# Shaping a helical minibinder against a rhodanese-related sulfurtransferase

The starting design was a 73-residue minibinder that laid two helices and their connecting loop against a rhodanese-related sulfurtransferase from Actinomycetes.

Target sequence: METTPELAAHLAAARAHFAGRLAFETDVSDAHAALEAGEPGVVLIDTRNREAWDQGHARGAIHLPKPDMPARIPAEFAPGTRFIVYCWGPGCNGATRAGLIISELGYEVKEMIGGFEYWAREGFPVDKVVRDDAGNESVEDGTYPVDPLTSPLPVAGNRIVCDC

Starting design: SEQMLRWLRRRFERLKELYESGGYRGEVRNYRNHLRHYLNMAEKFLKQFPNSPAVGEVERRYREVREILRELQ

Co-folded model of the target and the binder:
């Protein structure tokens, strides 16, 4: 079967699409590993509003809603910082929108696919913020039990891996 | 290196101002994570430019920020 010019063009577009996804997206396991390793210049950003942040967020993330990014990103993060951004979950394009903003500001960025939903369901560390009547903040562990629908149950260890 | 050093100097002044004024209250978790980012980038500078005339300055400020972070744990 000969490859037609139309099929060849379609396949080239498909290759560019999937290469782009590999270049600009990461999964929750890789994002967690990068944070645990302390990779210099890698920063995880929670793009959601404050109520969502307080309810529960990925441990190690910095809260930065999208409207604040044009002013705060250049001021608060070193040149050459590599961002990983997330929103609620697979049905939310907020992290995709944040990726556009950050790339337009001149920084490398990847979207964490699955967002907070998959971070939490895979049992990665979660913090939540509790505020008393005086406005004092305290942080509590909010880590969720591992959800077997998102990964195979561990046999001997407790770490979830995406190994296809 | 000159761009990184300029950012480190500016960021230190802001982070210290927030600490001394108490302006970090109500966002303590975020403030601590900003301190960690600063420390990571200062370490990167020190590793990449060990002969810079600014090494002493960056090392002193690194230790100061690290102490602030420990006090907020």
């Amino acid at each position: 079967m000969e490859t037609t010019p139309e099929l060849a063009a379609h396949l080239a577009a498909a290759r560019a699409h999937f290469a782009g996804r590999l270049a600009f997206e990461t999964d929750v396991s890789d994002a967690h590993a990068a944070l645990e390793a302390g990779e210099p210049g890698v920063v995880l950003i929670d793009t959601r509003n404050r109520e969502a942040w307080d309810q529960g967020h990925a441990r190690g993330a910095i809260h930065l809603p999208k409207p604040d990014m044009p002013a705060r990103i250049p001021a608060e993060f070193a040149p050459g910082t590599r961002f990983i951004v997330y929103c609620w979950g697979p049905g939310c394009n907020g992290a995709t929108r944040a990726g556009l903003i950050i790339s337009e500001l001149g920084y490398e960025v990847k979207e964490m696919i699955g967002g907070f939903e998959y971070w939490a369901r895979e049992g990665f560390p979660v913090d939540k913020v509790v505020r008393d009547d005086a406005g004092n903040e305290s942080v509590e562990d909010g880590t969720y039990p591992v959800d077997p629908l998102t990964s195979p149950l561990p046999v001997a260890g407790n770490r979830i891996v995406c190994d296809c | 290196s000159e761009q990184m050093l300029r950012w480190l100097r500016r960021r230190f002044e802001r982070l210290k101002e927030l600490y001394e004024s108490g302006g970090y209250r109500g966002e303590v978790r975020n403030y601590r994570n900003h301190l960690r980012h600063y420390l990571n980038m200062a370490e990167k500078f020190l590793k990449q430019f060990p002969n810079s005339p600014a090494v002493g300055e960056v090392e002193r400020r690194y230790r100061e920020v690290r102490e602030i972070l420990r006090e907020l744990q």

The binder's first helix rested on the target's Glu76 to Pro79 stretch, with Trp7 lying along it. The connecting loop and the start of the second helix reached the target's Arg131 and Glu137. Further along that helix, Asn30, Asn33 and His34 gathered around the target's Ile62. All structures, and all judgments of stronger, weaker or unchanged binding, came from computation rather than measurement.

## The faces of the two helices

Changing the binder's asparagine 30 to tyrosine gave a variant that ranked far worse than the start. Asn30 had rested against the target's His63 and hydrogen-bonded to its backbone. The variant could not be placed reliably, but a bulky ring plausibly did not fit where a small amide had approached the main chain.

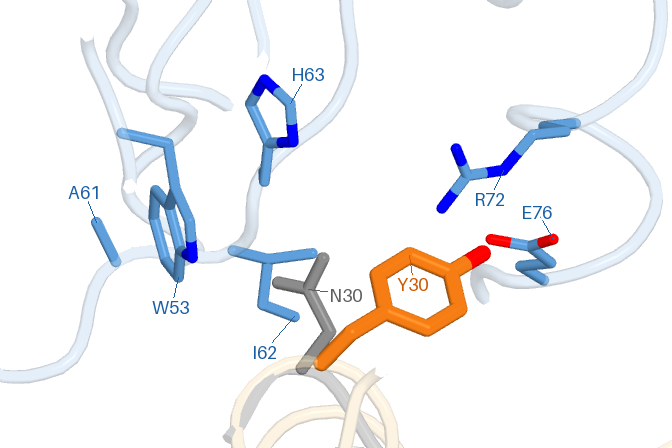
Asparagine 30 to tyrosine, overlaid on the earlier pose near target Ile62 and His63, with the old side chain gray, the new one orange and target residues blue. In every panel, a dashed line is a polar contact in that particular model; some don't hold up in repeat predictions, and the text doesn't count them.

Arginine 11 to threonine, combined with asparagine 30 to tyrosine, also underperformed badly in silico. Arg11, on the first helix, had hydrogen-bonded to the backbone of the target's Glu76. No dependable pose emerged, and since Tyr30 was damaging alone, the threonine's effect could not be read.

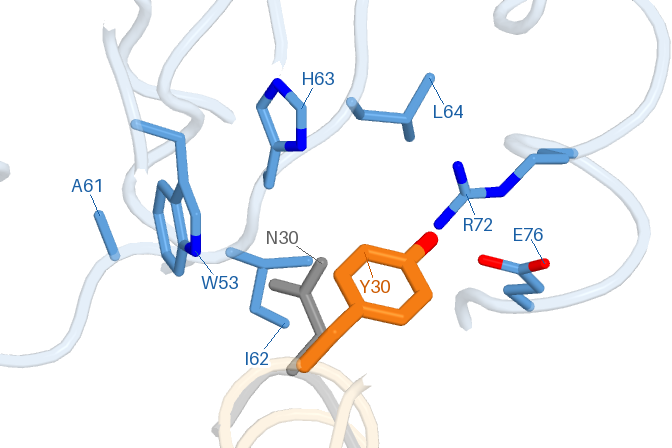
Asparagine 30 to tyrosine in this variant, overlaid on the earlier pose near target Trp53, Ile62 and His63.

Glutamine 3 to valine was predicted to diminish binding sharply. Gln3 had packed against the target's Pro79 from the start of the first helix, and the variant's placement was uncertain. Valine's branching near the backbone suits helices poorly, although that small contact hardly explained so large a loss.

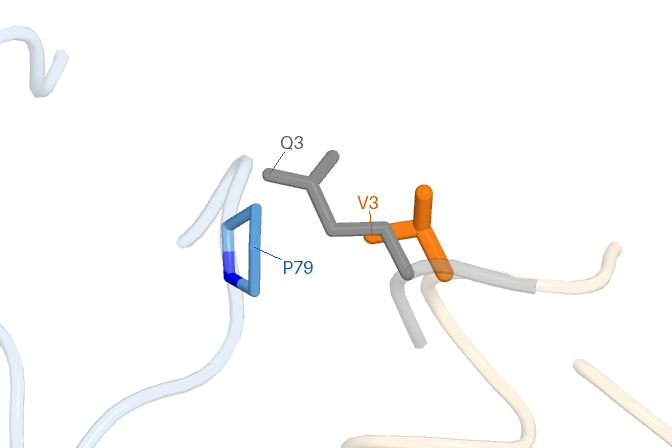
Glutamine 3 to valine beside target Pro79.

With asparagine 30 to tyrosine and histidine 37 to tyrosine together, predicted binding was much weaker. His37, on the second helix, had touched the target's Val43, Phe77 and Thr81 and bonded to the backbone of Ala78. The modelled complex was unreliable, and Tyr30 again obscured the effect of its companion.

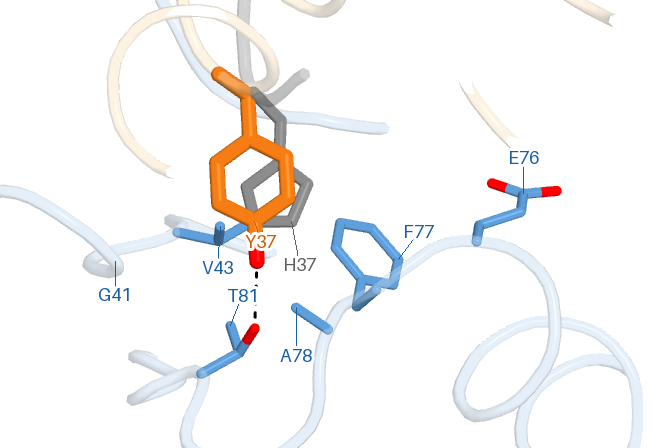
Histidine 37 to tyrosine among target Val43, Phe77, Ala78 and Thr81.

A variant pairing asparagine 40 to phenylalanine with lysine 44 to threonine ranked far worse. Neither original residue, both on the second helix, had touched the target consistently, and the variant had no clear docking position. The contacts left this result unexplained, and the start remained the running best.

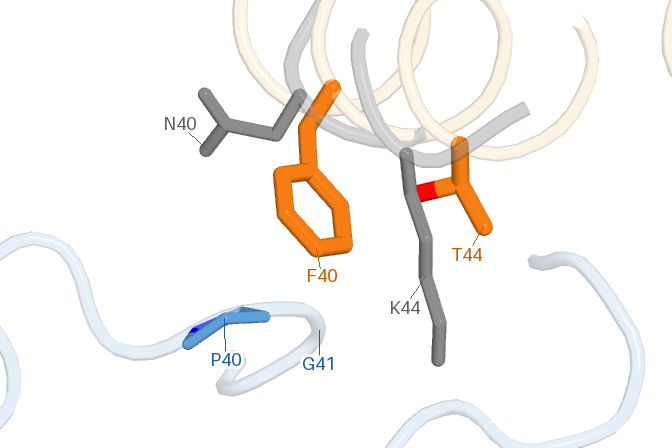
Asparagine 40 to phenylalanine and lysine 44 to threonine near target Pro40 and Gly41.

## The connecting loop and its flanking helices

Valine 28 to leucine outperformed the start in silico and was carried forward. At the head of the second helix, either residue packed against the target's Glu137 and bonded to it through the binder's backbone. The differences lay in the binder's loop. Arg25 gained packing on the target's Asn136 and a backbone-to-backbone hydrogen bond with Glu137, while Glu27 stopped packing on the target's Arg50 and neared the like-charged Glu137. Leucine may have seated the loop better along the target's strand, outweighing that repulsion.

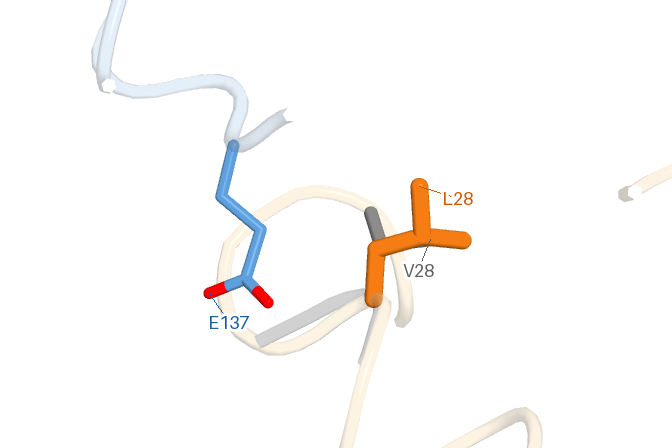
Valine 28 to leucine beside target Glu137.

On this new running best, tryptophan 7 to methionine with arginine 11 to histidine was predicted to be severely damaging. Trp7 had covered the target's Glu76 to Pro79 and bonded to the Phe77 backbone, while Arg11 leaned on Glu76. No trustworthy pose remained. Losing the broad ring and its hydrogen-bond donor was a plausible cause, but neither replacement was tested alone.

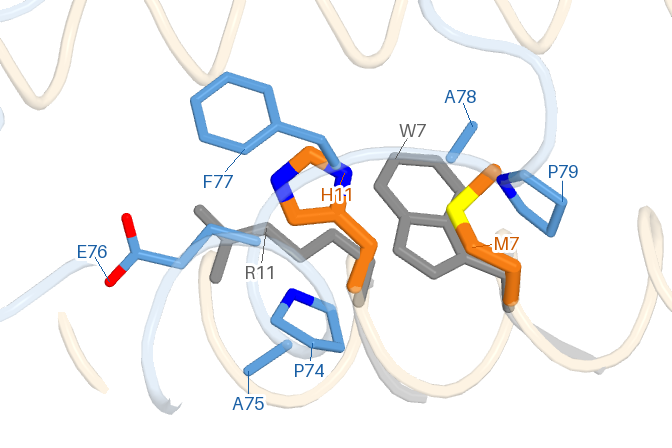
Tryptophan 7 to methionine and arginine 11 to histidine, overlaid on the earlier pose along target Pro74 to Pro79.

Arginine 29 to lysine plus asparagine 30 to tyrosine ranked far below the running best. The binder's Arg29 had formed a salt bridge with the target's Asp127 and packed against Trp53 and Val139. The variant's position was unresolved, and Tyr30 could account for the drop without any contribution from lysine.

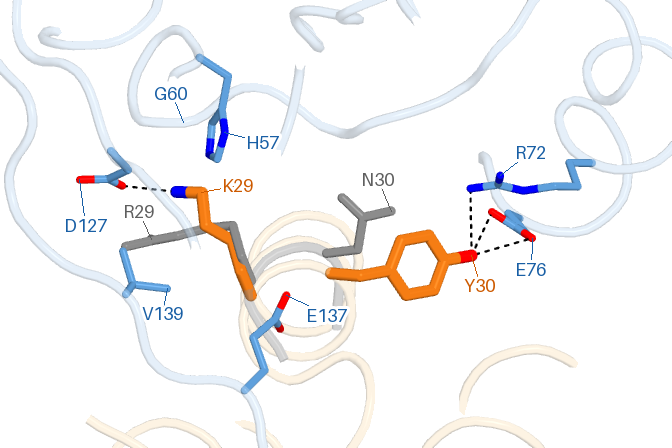
Arginine 29 to lysine and asparagine 30 to tyrosine, with target Asp127, Glu137 and Val139.

Predicted binding was weaker after changing leucine 28 to asparagine. The packing and backbone bond to the target's Glu137 both survived, and the binder's Glu27 no longer crowded that like charge, so the contacts did not explain the decline. Leucine's greater hydrophobicity or helix preference may have mattered.

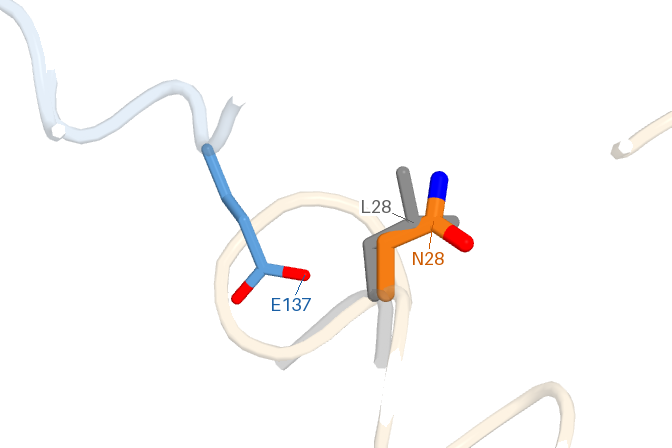
Leucine 28 to asparagine beside target Glu137.

Histidine 34 to asparagine underperformed by a wide margin in silico. From the second helix, His34 had nestled against the target's Ile62, Glu76 and Phe77 and hydrogen-bonded to Glu76. The variant found no convincing pose, perhaps because a short amide could neither cover the hydrophobic surface nor reach the carboxylate.

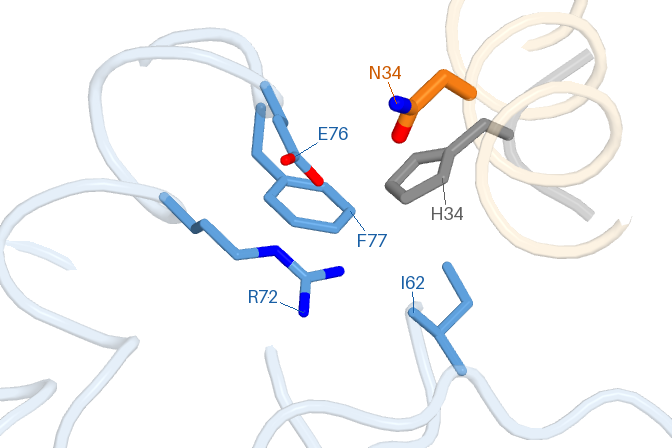
Histidine 34 to asparagine among target Ile62, Glu76 and Phe77.

Glycine 26 to lysine was predicted to boost binding greatly, and it joined Leu28 in the running best. This loop residue kept its backbone bond to the target's Arg131 and added a hydrogen bond to the backbone of Ala134. The binder's Leu28 gained the target's Val139, and its Met41 gained Pro40. Meanwhile, the binder's Arg29 left the target's Trp53, Asp127 and Val139 and bonded to the Lys128 backbone. Lysine probably helped by reaching the target's loop, and replacing a flexible glycine may also have steadied the binder's own.

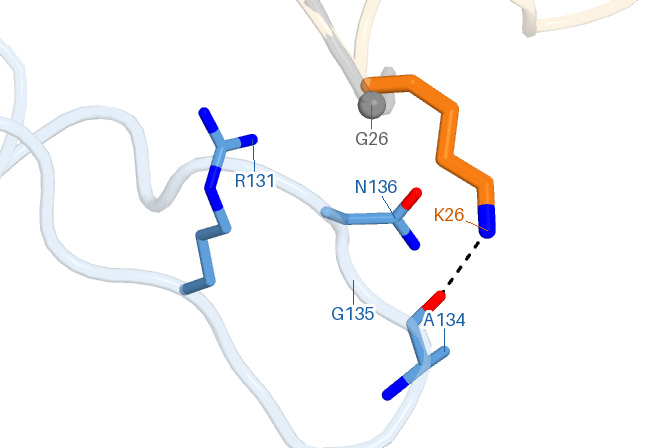
Glycine 26 to lysine near target Arg131, Ala134, Gly135 and Asn136.

Glutamine 3 to glutamate with glutamine 48 to arginine left the ranking about unchanged, and neither was kept. Glu3 still lay against the target's Pro79, position 48 made no lasting contact, and the binder's Arg29 lost its bond to the target's Lys128. Unlike valine, glutamate preserves glutamine's shape and polarity, which may explain the tolerance.

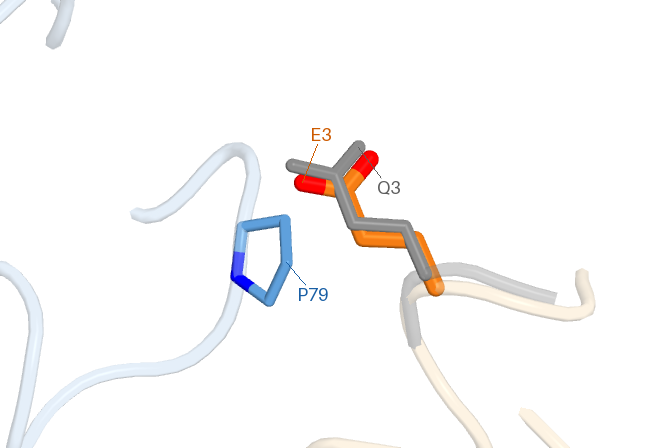
Glutamine 3 to glutamate beside target Pro79.

Changing asparagine 30 to valine made predicted binding far weaker. Asn30 had packed against the target's Ile62 and His63, and valine's side chain could not reproduce its bond to the His63 backbone. As with tyrosine, the pose became uncertain, suggesting that this site needed both compactness and polarity.

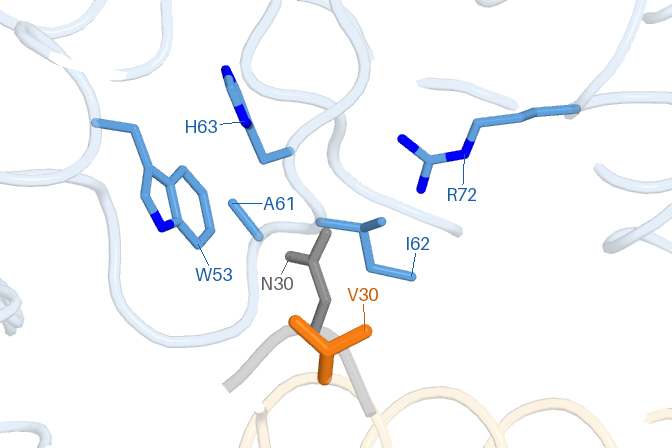
Asparagine 30 to valine near target Ala61, Ile62 and His63.

Serine 21 to threonine together with arginine 29 to alanine ranked better, and both were carried forward. Position 21, on the first helix, had no persistent target contact before or after. Ala29 gave up arginine's bond to the target's Lys128 and a salt bridge with Glu137, but kept the backbone bond to Glu137 and packed against Trp53. The binder's Arg32 also gained the target's Val139. A small, helix-favoring residue may have fitted more snugly here, though the credit belonged to the pair.

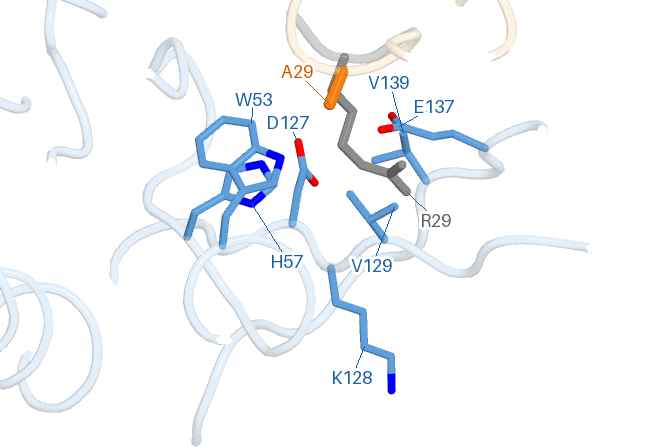
Arginine 29 to alanine near target Trp53, Lys128, Glu137 and Val139.

## The patch around the target's Glu76 and Phe77

Tryptophan 7 to tyrosine with histidine 34 to tryptophan was predicted to be tolerated, ranking about level with the running best without displacing it. Tyr7 covered the same target stretch, bonding to the backbone of Glu76 instead of Phe77. Trp34 retained the target's Ile62 and the bond to Glu76, but not Phe77. Elsewhere, the binder's Gln3, Lys26 and Glu27 lost contacts with the target's Pro79, Ala134 and Arg50, respectively. Rings able to donate hydrogen bonds seemed to suit both sites, at least in combination.

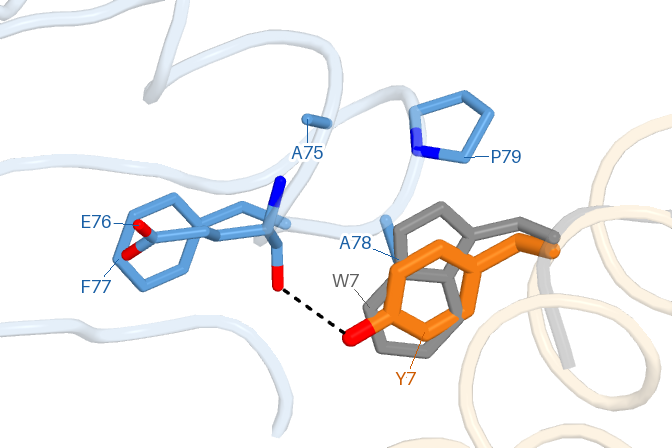
Tryptophan 7 to tyrosine along target Ala75 to Pro79.

Arginine 11 to threonine, on its own, ranked worse. Threonine was apparently too short to reproduce arginine's packing and backbone bond at the target's Glu76. The binder's Met4 also lost the target's Ala78, and Trp7 lost Pro79 and its bond to Phe77. New contacts from the binder's Arg14 and Asn40, to the target's Ala75 and Gly38, did not appear to compensate.

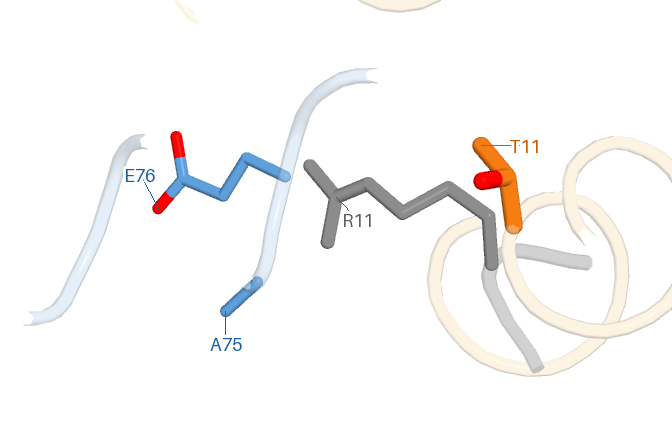
Arginine 11 to threonine beside target Ala75 and Glu76.

Histidine 34 to isoleucine was predicted to diminish binding. Isoleucine kept the target's Ile62 but lost Glu76 and Phe77, and the binder's Met4 and Trp7 shed the same contacts as in the preceding variant. Taken with asparagine and tryptophan, this suggested that position 34 needed both packing and a donor that reached Glu76.

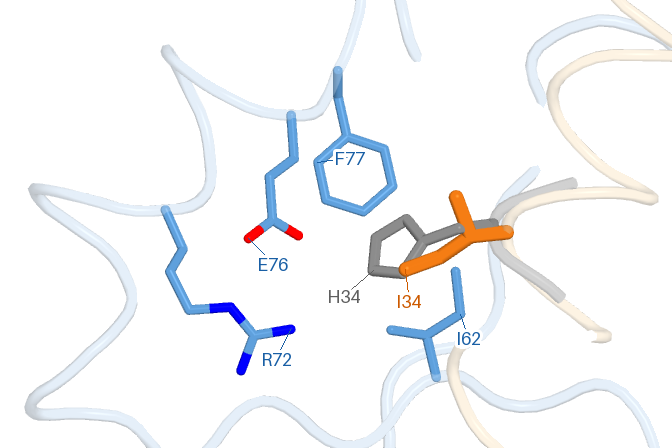
Histidine 34 to isoleucine among target Ile62, Glu76 and Phe77.

Histidine 37 to valine left predicted binding about the same and was not adopted. Valine held only the target's Val43, giving up Phe77, Thr81 and the Ala78 backbone bond, while the binder's Asn40 gained the target's Gly38. A well-connected side chain thus appeared replaceable. The same Met4 and Trp7 contacts vanished from the binder here too, so their loss alone was unlikely to explain the preceding declines.

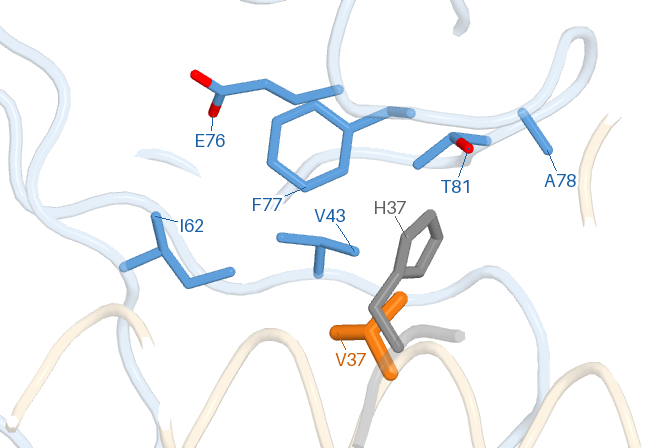
Histidine 37 to valine among target Val43, Phe77, Ala78 and Thr81.

## The whole interface

The best design carried serine 21 to threonine, glycine 26 to lysine, valine 28 to leucine and arginine 29 to alanine. It ranked far better than the start, with a confidently predicted interface.

Final design: SEQMLRWLRRRFERLKELYETGGYRKELANYRNHLRHYLNMAEKFLKQFPNSPAVGEVERRYREVREILRELQ

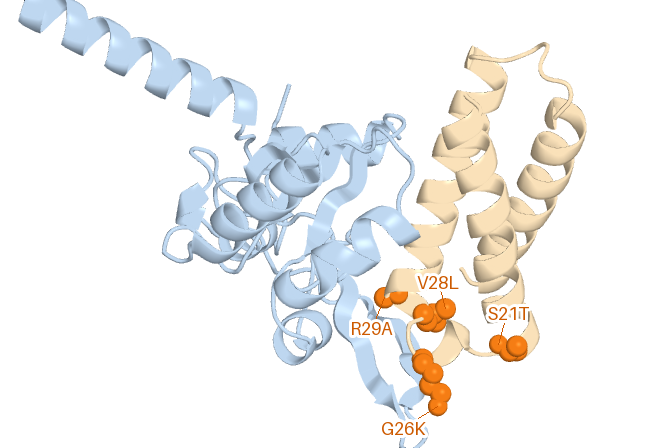
The final complex, with the target pale blue, the binder pale orange and the side chains that differ from the start as orange spheres.

Along the target's Ala134 to Val139 segment, the predictions favored a binder with lysine at 26, leucine at 28 and backbone hydrogen bonds to Glu137. They also favored alanine at 29, against the target's Trp53, though it was tested only alongside threonine at 21.

On the helical faces, they favored a compact asparagine at binder position 30 for the target's His63 backbone and a long arginine at 11 for Glu76. Hydrogen-bonding aromatic rings suited positions 7 and 34, and glutamine or glutamate suited position 3, while 37 accepted histidine or valine.

The predictions argued against tyrosine or valine at 30, asparagine or isoleucine at 34, valine at 3, threonine at 11 and asparagine at 28. Methionine at 7 with histidine at 11, and phenylalanine at 40 with threonine at 44, were disfavored as pairs.